Interviewer: The target is the HTH-type transcriptional regulator MT1864/Rv1816-like C-terminal domain-containing protein.

Target sequence: MRQEGFTRLAHRLAEVRPSADPVRDLTALVSAYLGNALEHPDLYRVMFDANFEPEDAKAADDTLEYLVQAAERGRRDGRYREDVVALELATQSWAIAHGVVSLVANGPLPRGTLDHGAALLTALFVSVGDQPRRCHRSVRRGWRLPA

Starting minibinder: LVDFLFSDGFDLNYGDLSDADMDAIEDVQDELLAAYNADPSSEEARDNLLRVYDVLVRAYEAAGEDLRYIRNAQDRLREEYSR

Here is the predicted structure of the unmutated complex.
Amino acid sequence: MRQEGFTRLAHRLAEVRPSADPVRDLTALVSAYLGNALEHPDLYRVMFDANFEPEDAKAADDTLEYLVQAAERGRRDGRYREDVVALELATQSWAIAHGVVSLVANGPLPRGTLDHGAALLTALFVSVGDQPRRCHRSVRRGWRLPA
Amino acid sequence: LVDFLFSDGFDLNYGDLSDADMDAIEDVQDELLAAYNADPSSEEARDNLLRVYDVLVRAYEAAGEDLRYIRNAQDRLREEYSR
């Protein structure tokens, strides 16, 4: 049930409490995505199998919107460059999450590989204007995986 | 609240703050922001949030970090306060 998987993901993302730090918050949303996938691996596989339907696109857009809002807050607050497109940054963050969890949950790499997600997010956010030291702290504080 | 964080009776040495010290100050910021958002008419909540912003500005300035983020937050709050 692909739409049920995205609905559960959206509920999980909605539970992330905002902080004063939009980079930390976007990181926390990525971590919630990873935790959802690790807790429900069969549902996660169904979400991304072939035969994508129009109704699935809406559910995916709704979940992406949580990341878009955090990315836009980071742009508005001056962490990212003013010319950053929030949808593009959110999509890139989601791609990092999907790639890392797919290699671990359904692939050959050990669970420790998930921590590369934090390093990739840091590199991404710095590339769009965040300051390296502050970015590293924000990502470290927002990066929370289930034990 | 802020005085509790630095209750050892010493002025903060902003040049010596560790990452853990910064995390603790930012945790106080989060708590005070939540309290302010829960009751924006509270003078106590507003004053506490302004106080922690002053601490963060000094800490980020000493660390050589970008102040735009925290200055924007200060300006928005002060604008609301003067209305």

Designer: All structures and binding effects here are computed, not measured.

Interviewer: Do E26P and D30E disrupt the binder's association with the target?

Designer: Yes, predicted association is badly disrupted. In the binder's second helix, E26 forms salt bridges with target R137 and R141, and D30 with target R24. The variant has no reliable placement. Proline may distort the helix, but either edit could be responsible.

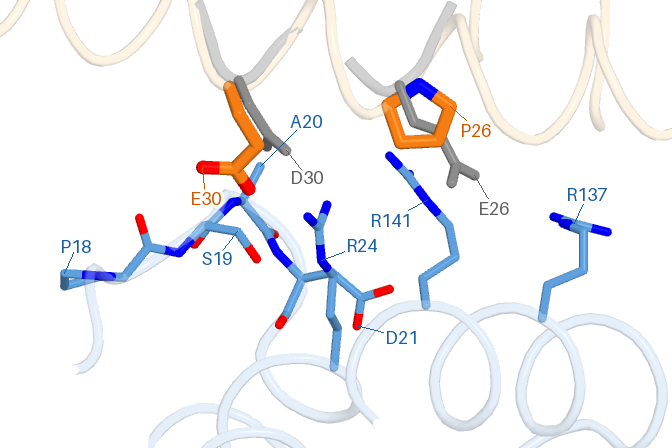
E26P and D30E laid onto the earlier pose near target R24, R137 and R141, with old side chains gray, new ones orange and target residues blue. These views use one predicted model apiece and draw its polar contacts as dashes; a bond that most other predictions lack is treated as absent in the text.

Interviewer: With R68E, does the binder become less sticky?

Designer: No, it is predicted to become stickier. R68, in the binder's fourth helix, hydrogen-bonds to the backbone of target G78, whereas glutamate makes no lasting contact. The benefit may be indirect, since binder D23 and Y60 gain bonds to target R137. This variant becomes the template for further edits.

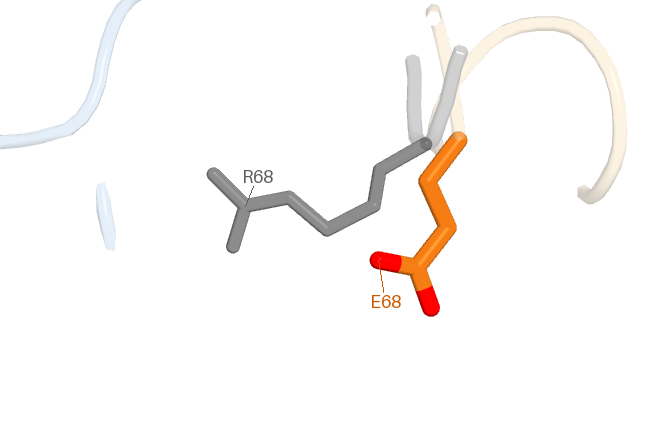
R68E, with the old binder laid onto the new pose and no target residue near enough to draw.

Interviewer: Can you tell me whether E65Q with Y69F damages the interface?

Designer: Yes, predicted binding suffers greatly. Binder E65, in a loop, hydrogen-bonds to the backbone of target R133 and R134, which glutamine only grazes. The binder's ring at 69 still lies against target R79. That points toward the loop edit without isolating it.

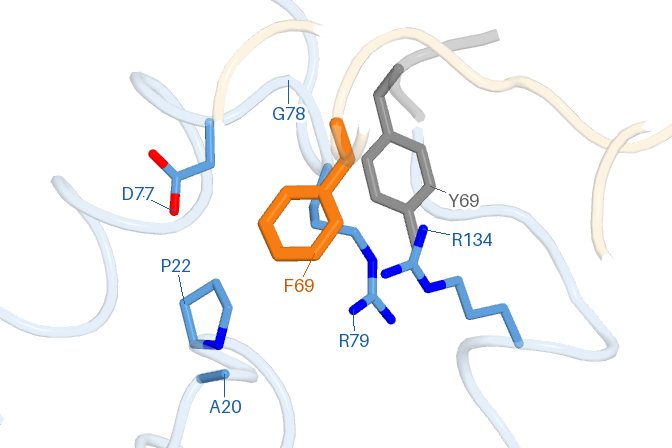
Y69F among target D77, G78, R79 and R134.

Interviewer: Does Y69K strengthen or weaken the complex?

Designer: It greatly weakens the modelled complex. The tyrosine, in the fourth helix, rests against target G78 and R79, and with lysine no convincing arrangement emerges. A flexible positive chain probably substitutes poorly for a ring beside arginines.

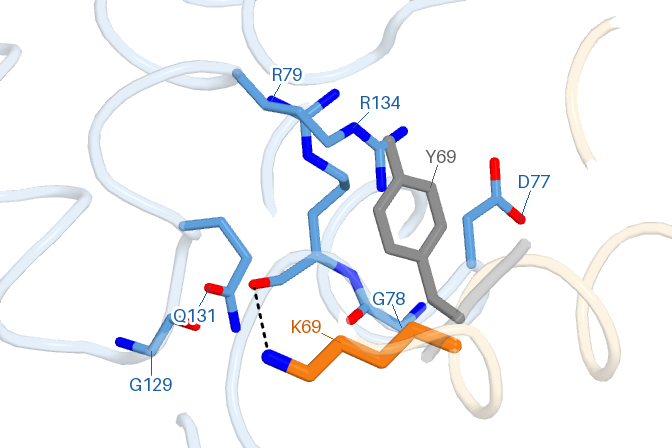
Y69K near target D77, G78, R79 and R134.

Interviewer: Is binding better after D23S and E26D, or not?

Designer: It's predicted to be far worse. Together, binder D23 and E26 pair with target R134, R137, R140 and R141. The variant finds no dependable position, perhaps because one edit removes a charge and the other shortens an acid's reach.

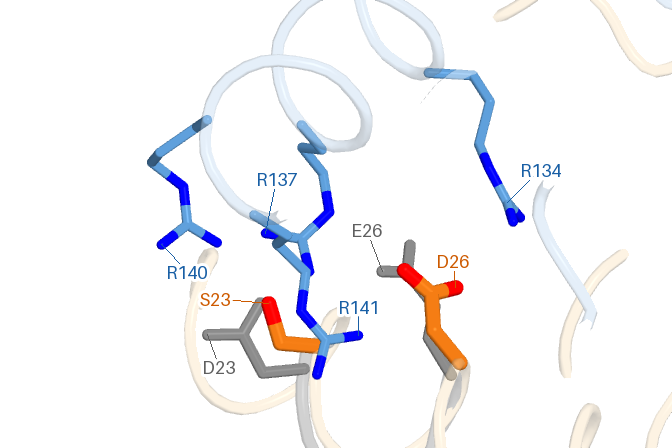
D23S and E26D laid onto the earlier pose, beside target R134, R137, R140 and R141.

Interviewer: What about D19R with L56Q? Worth it?

Designer: Probably not, as binding is predicted to fall sharply. Binder D19 pairs with target R137, which arginine could repel. Binder L56, in the third helix, has no stable target contact but may support the fold. The variant's placement is too uncertain to test either idea.

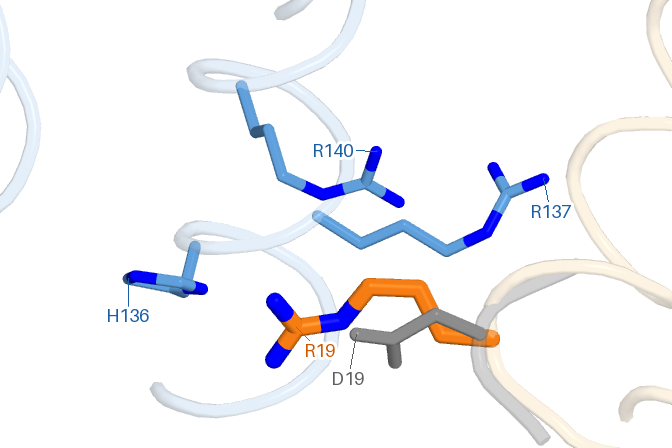
D19R near target H136, R137 and R140.

Interviewer: Do D16N and A63V disrupt association?

Designer: Yes, computed association is poorer. Binder loop position 16 has no persistent contact either way. Binder A63 nestles against target R133, which valine only brushes, so the branched side chain may fit less well. Several bonds to target R137 also disappear.

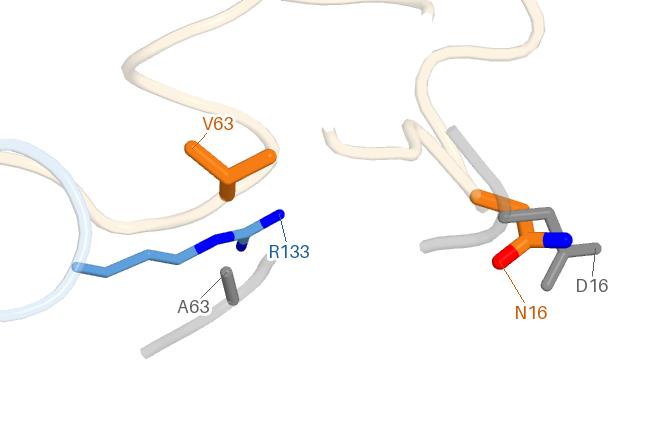
A63V and D16N, shown with target R133.

Interviewer: With D27N and L56F, is the binder less sticky?

Designer: Yes, much less, by prediction. Binder D27's salt bridge to target R141 becomes a hydrogen bond, the new phenylalanine skims target R137, and the binder shifts. Lost charge and added bulk could both contribute.

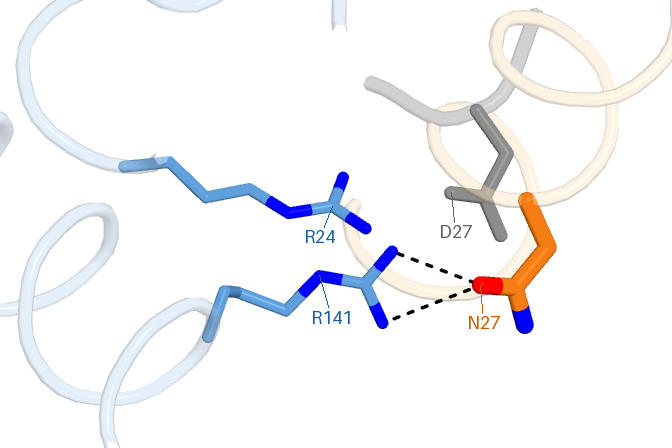
D27N with target R24 and R141.

Interviewer: Would L1D with A73K damage the interface?

Designer: No, a benefit to binding is predicted, and both edits join the template. Binder position 1 makes no lasting contact before or after. In the fourth helix, lysine reaches the backbone of target A20 with a hydrogen bond that alanine's side chain cannot make. Binder E65 also gains salt bridges to target R134 and R137, though other contacts are lost and neither edit is tested alone.

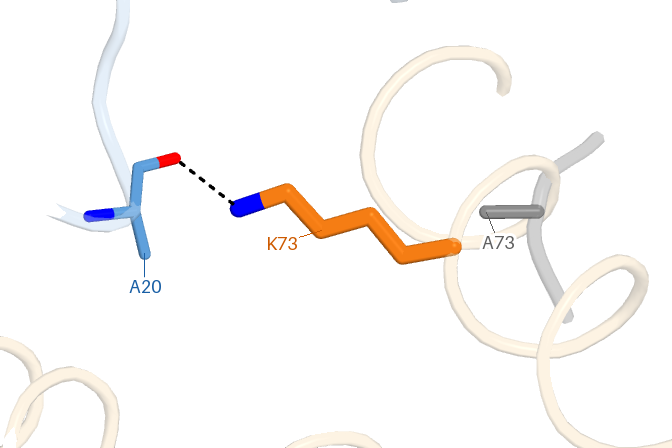
A73K beside target A20.

Interviewer: Do D66S and Y69R strengthen or weaken the complex?

Designer: They weaken it severely in the prediction, leaving no trustworthy pose. Binder D66 makes backbone hydrogen bonds with target Q131 and R134, while binder Y69 lies against target P22, D77, R79 and R134. As with lysine, trading that ring for a positive charge is a plausible cause.

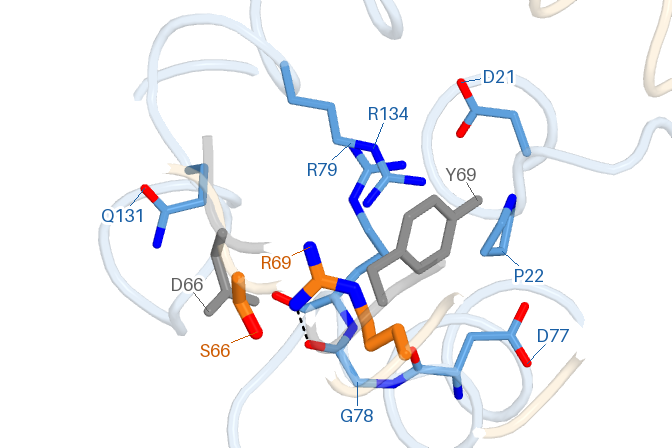
Y69R and D66S near target P22, D77, R79, Q131 and R134.

Interviewer: Is binding better after E26Q and R76I?

Designer: No, it's expected to be worse. Binder E26 trades salt bridges with target R137 and R141 for a hydrogen bond to R141. Isoleucine drops the pairing of binder R76 with target D77. Binder K73 picks up that aspartate, apparently without making up the loss.

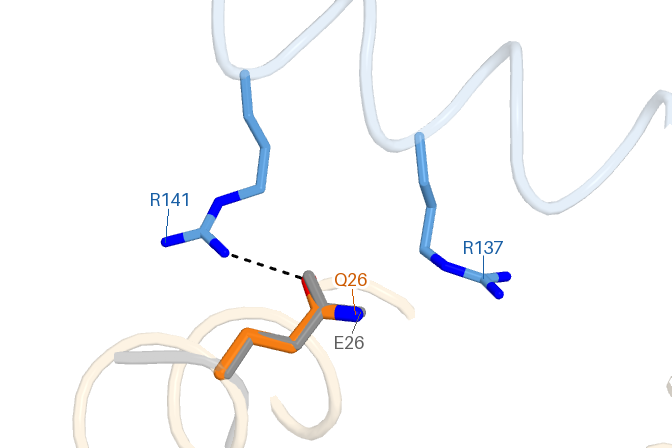
E26Q with target R137 and R141.

Interviewer: Are Q29G and Y60K worth making?

Designer: Probably not, given a steep predicted fall in binding. Binder Q29 rests on target A20, and binder Y60 lightly touches target R134 and R137. The variant cannot be placed reliably. Glycine may loosen the second helix, and lysine may repel those arginines.

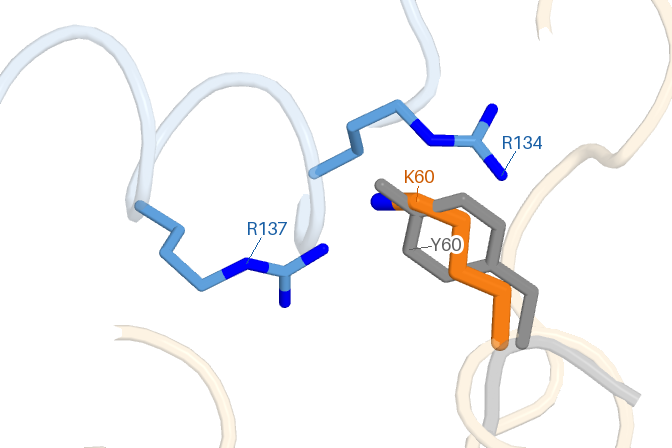
Y60K laid onto the earlier pose, near target R134 and R137.

Interviewer: Do D66G and R76T disrupt association?

Designer: Yes, modelled association declines. Glycine keeps the backbone hydrogen bond with target R134 but loses the one with Q131, and threonine gives up the salt bridge to target D77. Both replacements of binder R76 accompany a decline, each with a second edit.

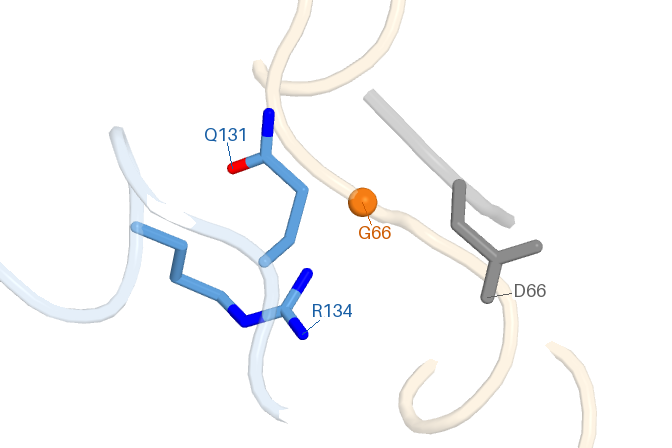
D66G beside target Q131 and R134.

Interviewer: With E26Q and E65D, does the binder become less sticky?

Designer: Yes, it is predicted to be less sticky. Glutamine again keeps only a hydrogen bond to target R141. The shorter acid at binder position 65 pairs with target R133 instead of R134 and R137, suggesting that reach matters alongside charge.

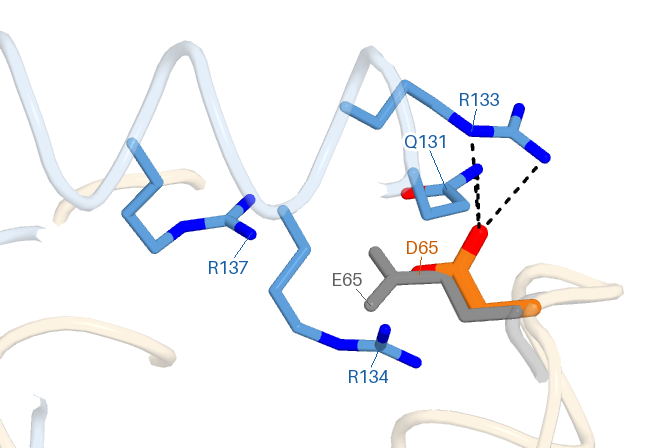
E65D among target Q131, R133, R134 and R137.

Interviewer: Can you say whether M22L damages the interface?

Designer: No, predicted binding holds about level, and the template stays. At this second-helix position, methionine and leucine both lean on target R137, so either nonpolar chain seems to serve.

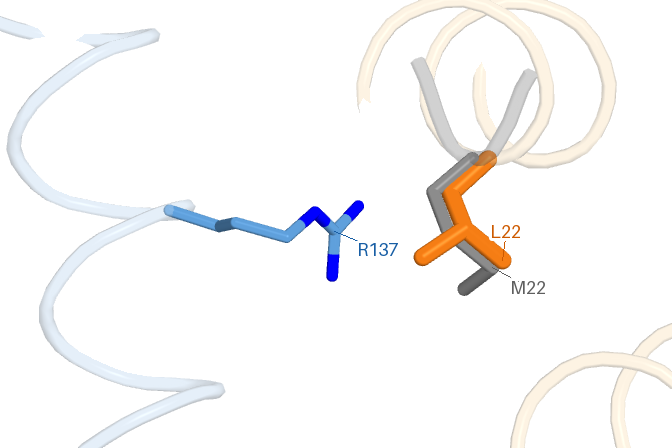
M22L beside target R137.

Interviewer: Do M22I and D23E strengthen or weaken the complex?

Designer: Neither to any clear degree in the prediction, so they aren't kept. Isoleucine preserves the contact with target R137. The longer acid keeps the salt bridge to target R140 and loses that to R141, while binder D19 gains one to target R133. These changes may offset each other.

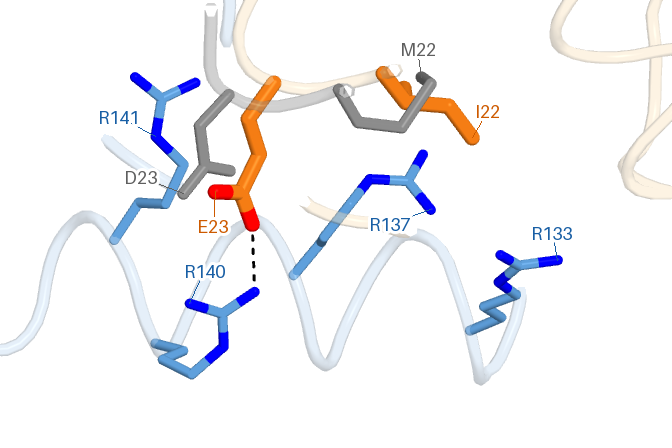
D23E and M22I with target R133, R137, R140 and R141.

Interviewer: Is binding better after G9L and Y69F, or not?

Designer: Not better, as predicted binding is about unchanged and the template stands. Binder loop position 9 engages the target in neither form. Phenylalanine loses the hydrogen bond to target A20 but still covers target P22, D77 and R79. The hydroxyl looks dispensable, which casts suspicion on E65Q in the earlier pair, although that template differs.

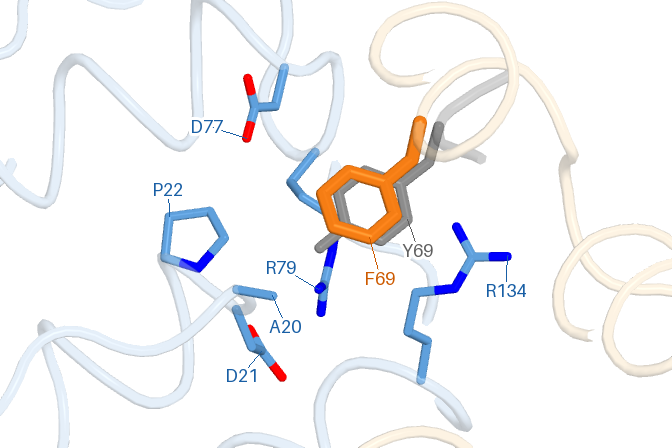
Y69F among target A20, P22, D77, R79 and R134.

Interviewer: How about D23Q with Y60E? Worth it?

Designer: Probably not, since computed binding drops a long way. Glutamine still touches target R141 but loses the salt bridges to it and R140. Binder E60 gains one to target R137, while binder E65 loses its pairing with target R134. An added acid apparently cannot make up for what is removed.

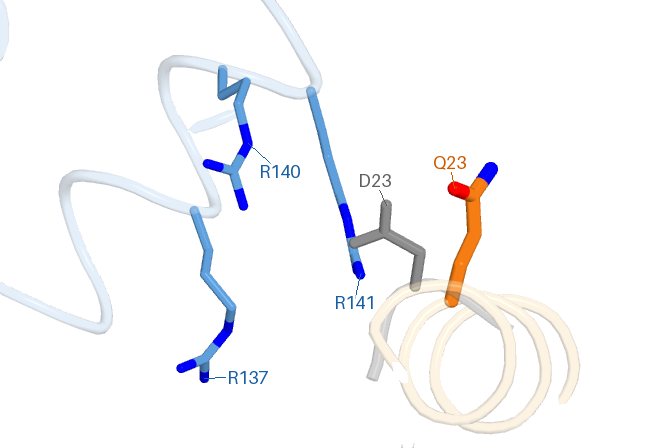
D23Q with target R137, R140 and R141.

Interviewer: Do M22F and E68K disrupt association?

Designer: No, predicted association improves, and both enter the template. Phenylalanine lies against target R137 as methionine does, perhaps offering the arginine a broader face. Binder D66 gains a salt bridge to target R134. Binder position 68 still has no stable contact, and its return to positive charge argues against charge alone explaining R68E. Neither edit can take sole credit.

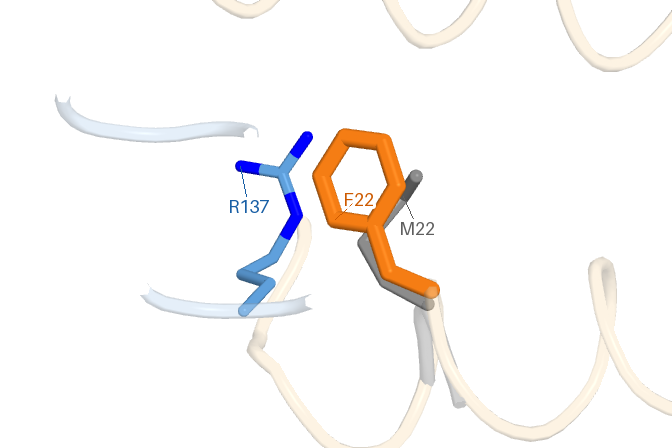
M22F beside target R137.

Interviewer: Which design is best overall?

Designer: The one carrying L1D, M22F, R68K and A73K relative to the start. It is predicted to bind far better, with a confidently modelled interface.

Final sequence: DVDFLFSDGFDLNYGDLSDADFDAIEDVQDELLAAYNADPSSEEARDNLLRVYDVLVRAYEAAGEDLKYIRNKQDRLREEYSR

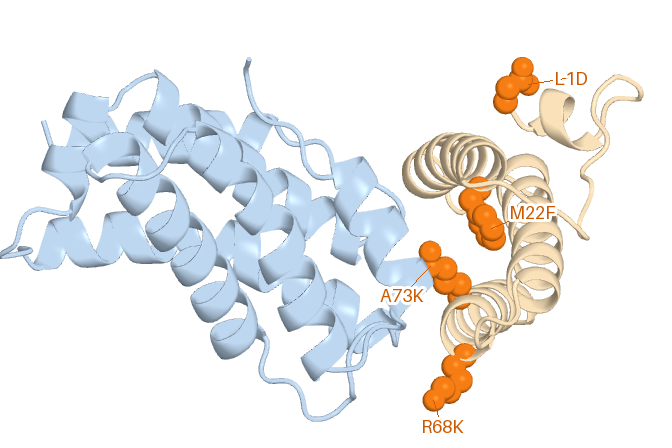
The whole final complex, with the target pale blue, the binder pale orange and side chains that differ from the start as orange spheres.

Interviewer: What does this target want from a binder?

Designer: The predictions favor acids facing its arginines. Binder D23, E26 and D27 meet target R141, with D23 also reaching R140. Binder D30 meets target R24, and the binder's loop residues E65 and D66 meet target R134, with E65 also reaching R137.

They also favor an aromatic ring at binder position 69, against target D77 and R79, and a nonpolar side chain at 22, phenylalanine in the best design, against target R137. Binder Y60 rests on target R134. Positive residues have a place at binder K73, by the backbone of target A20, and binder R76, by target D77.

The predictions argue against positive charge at binder position 69. With less certainty, because the edits come in pairs, they also disfavor neutralizing the interface acids, shortening E26 or E65, replacing L56, Y60 or R76, and putting proline or glycine in the second helix.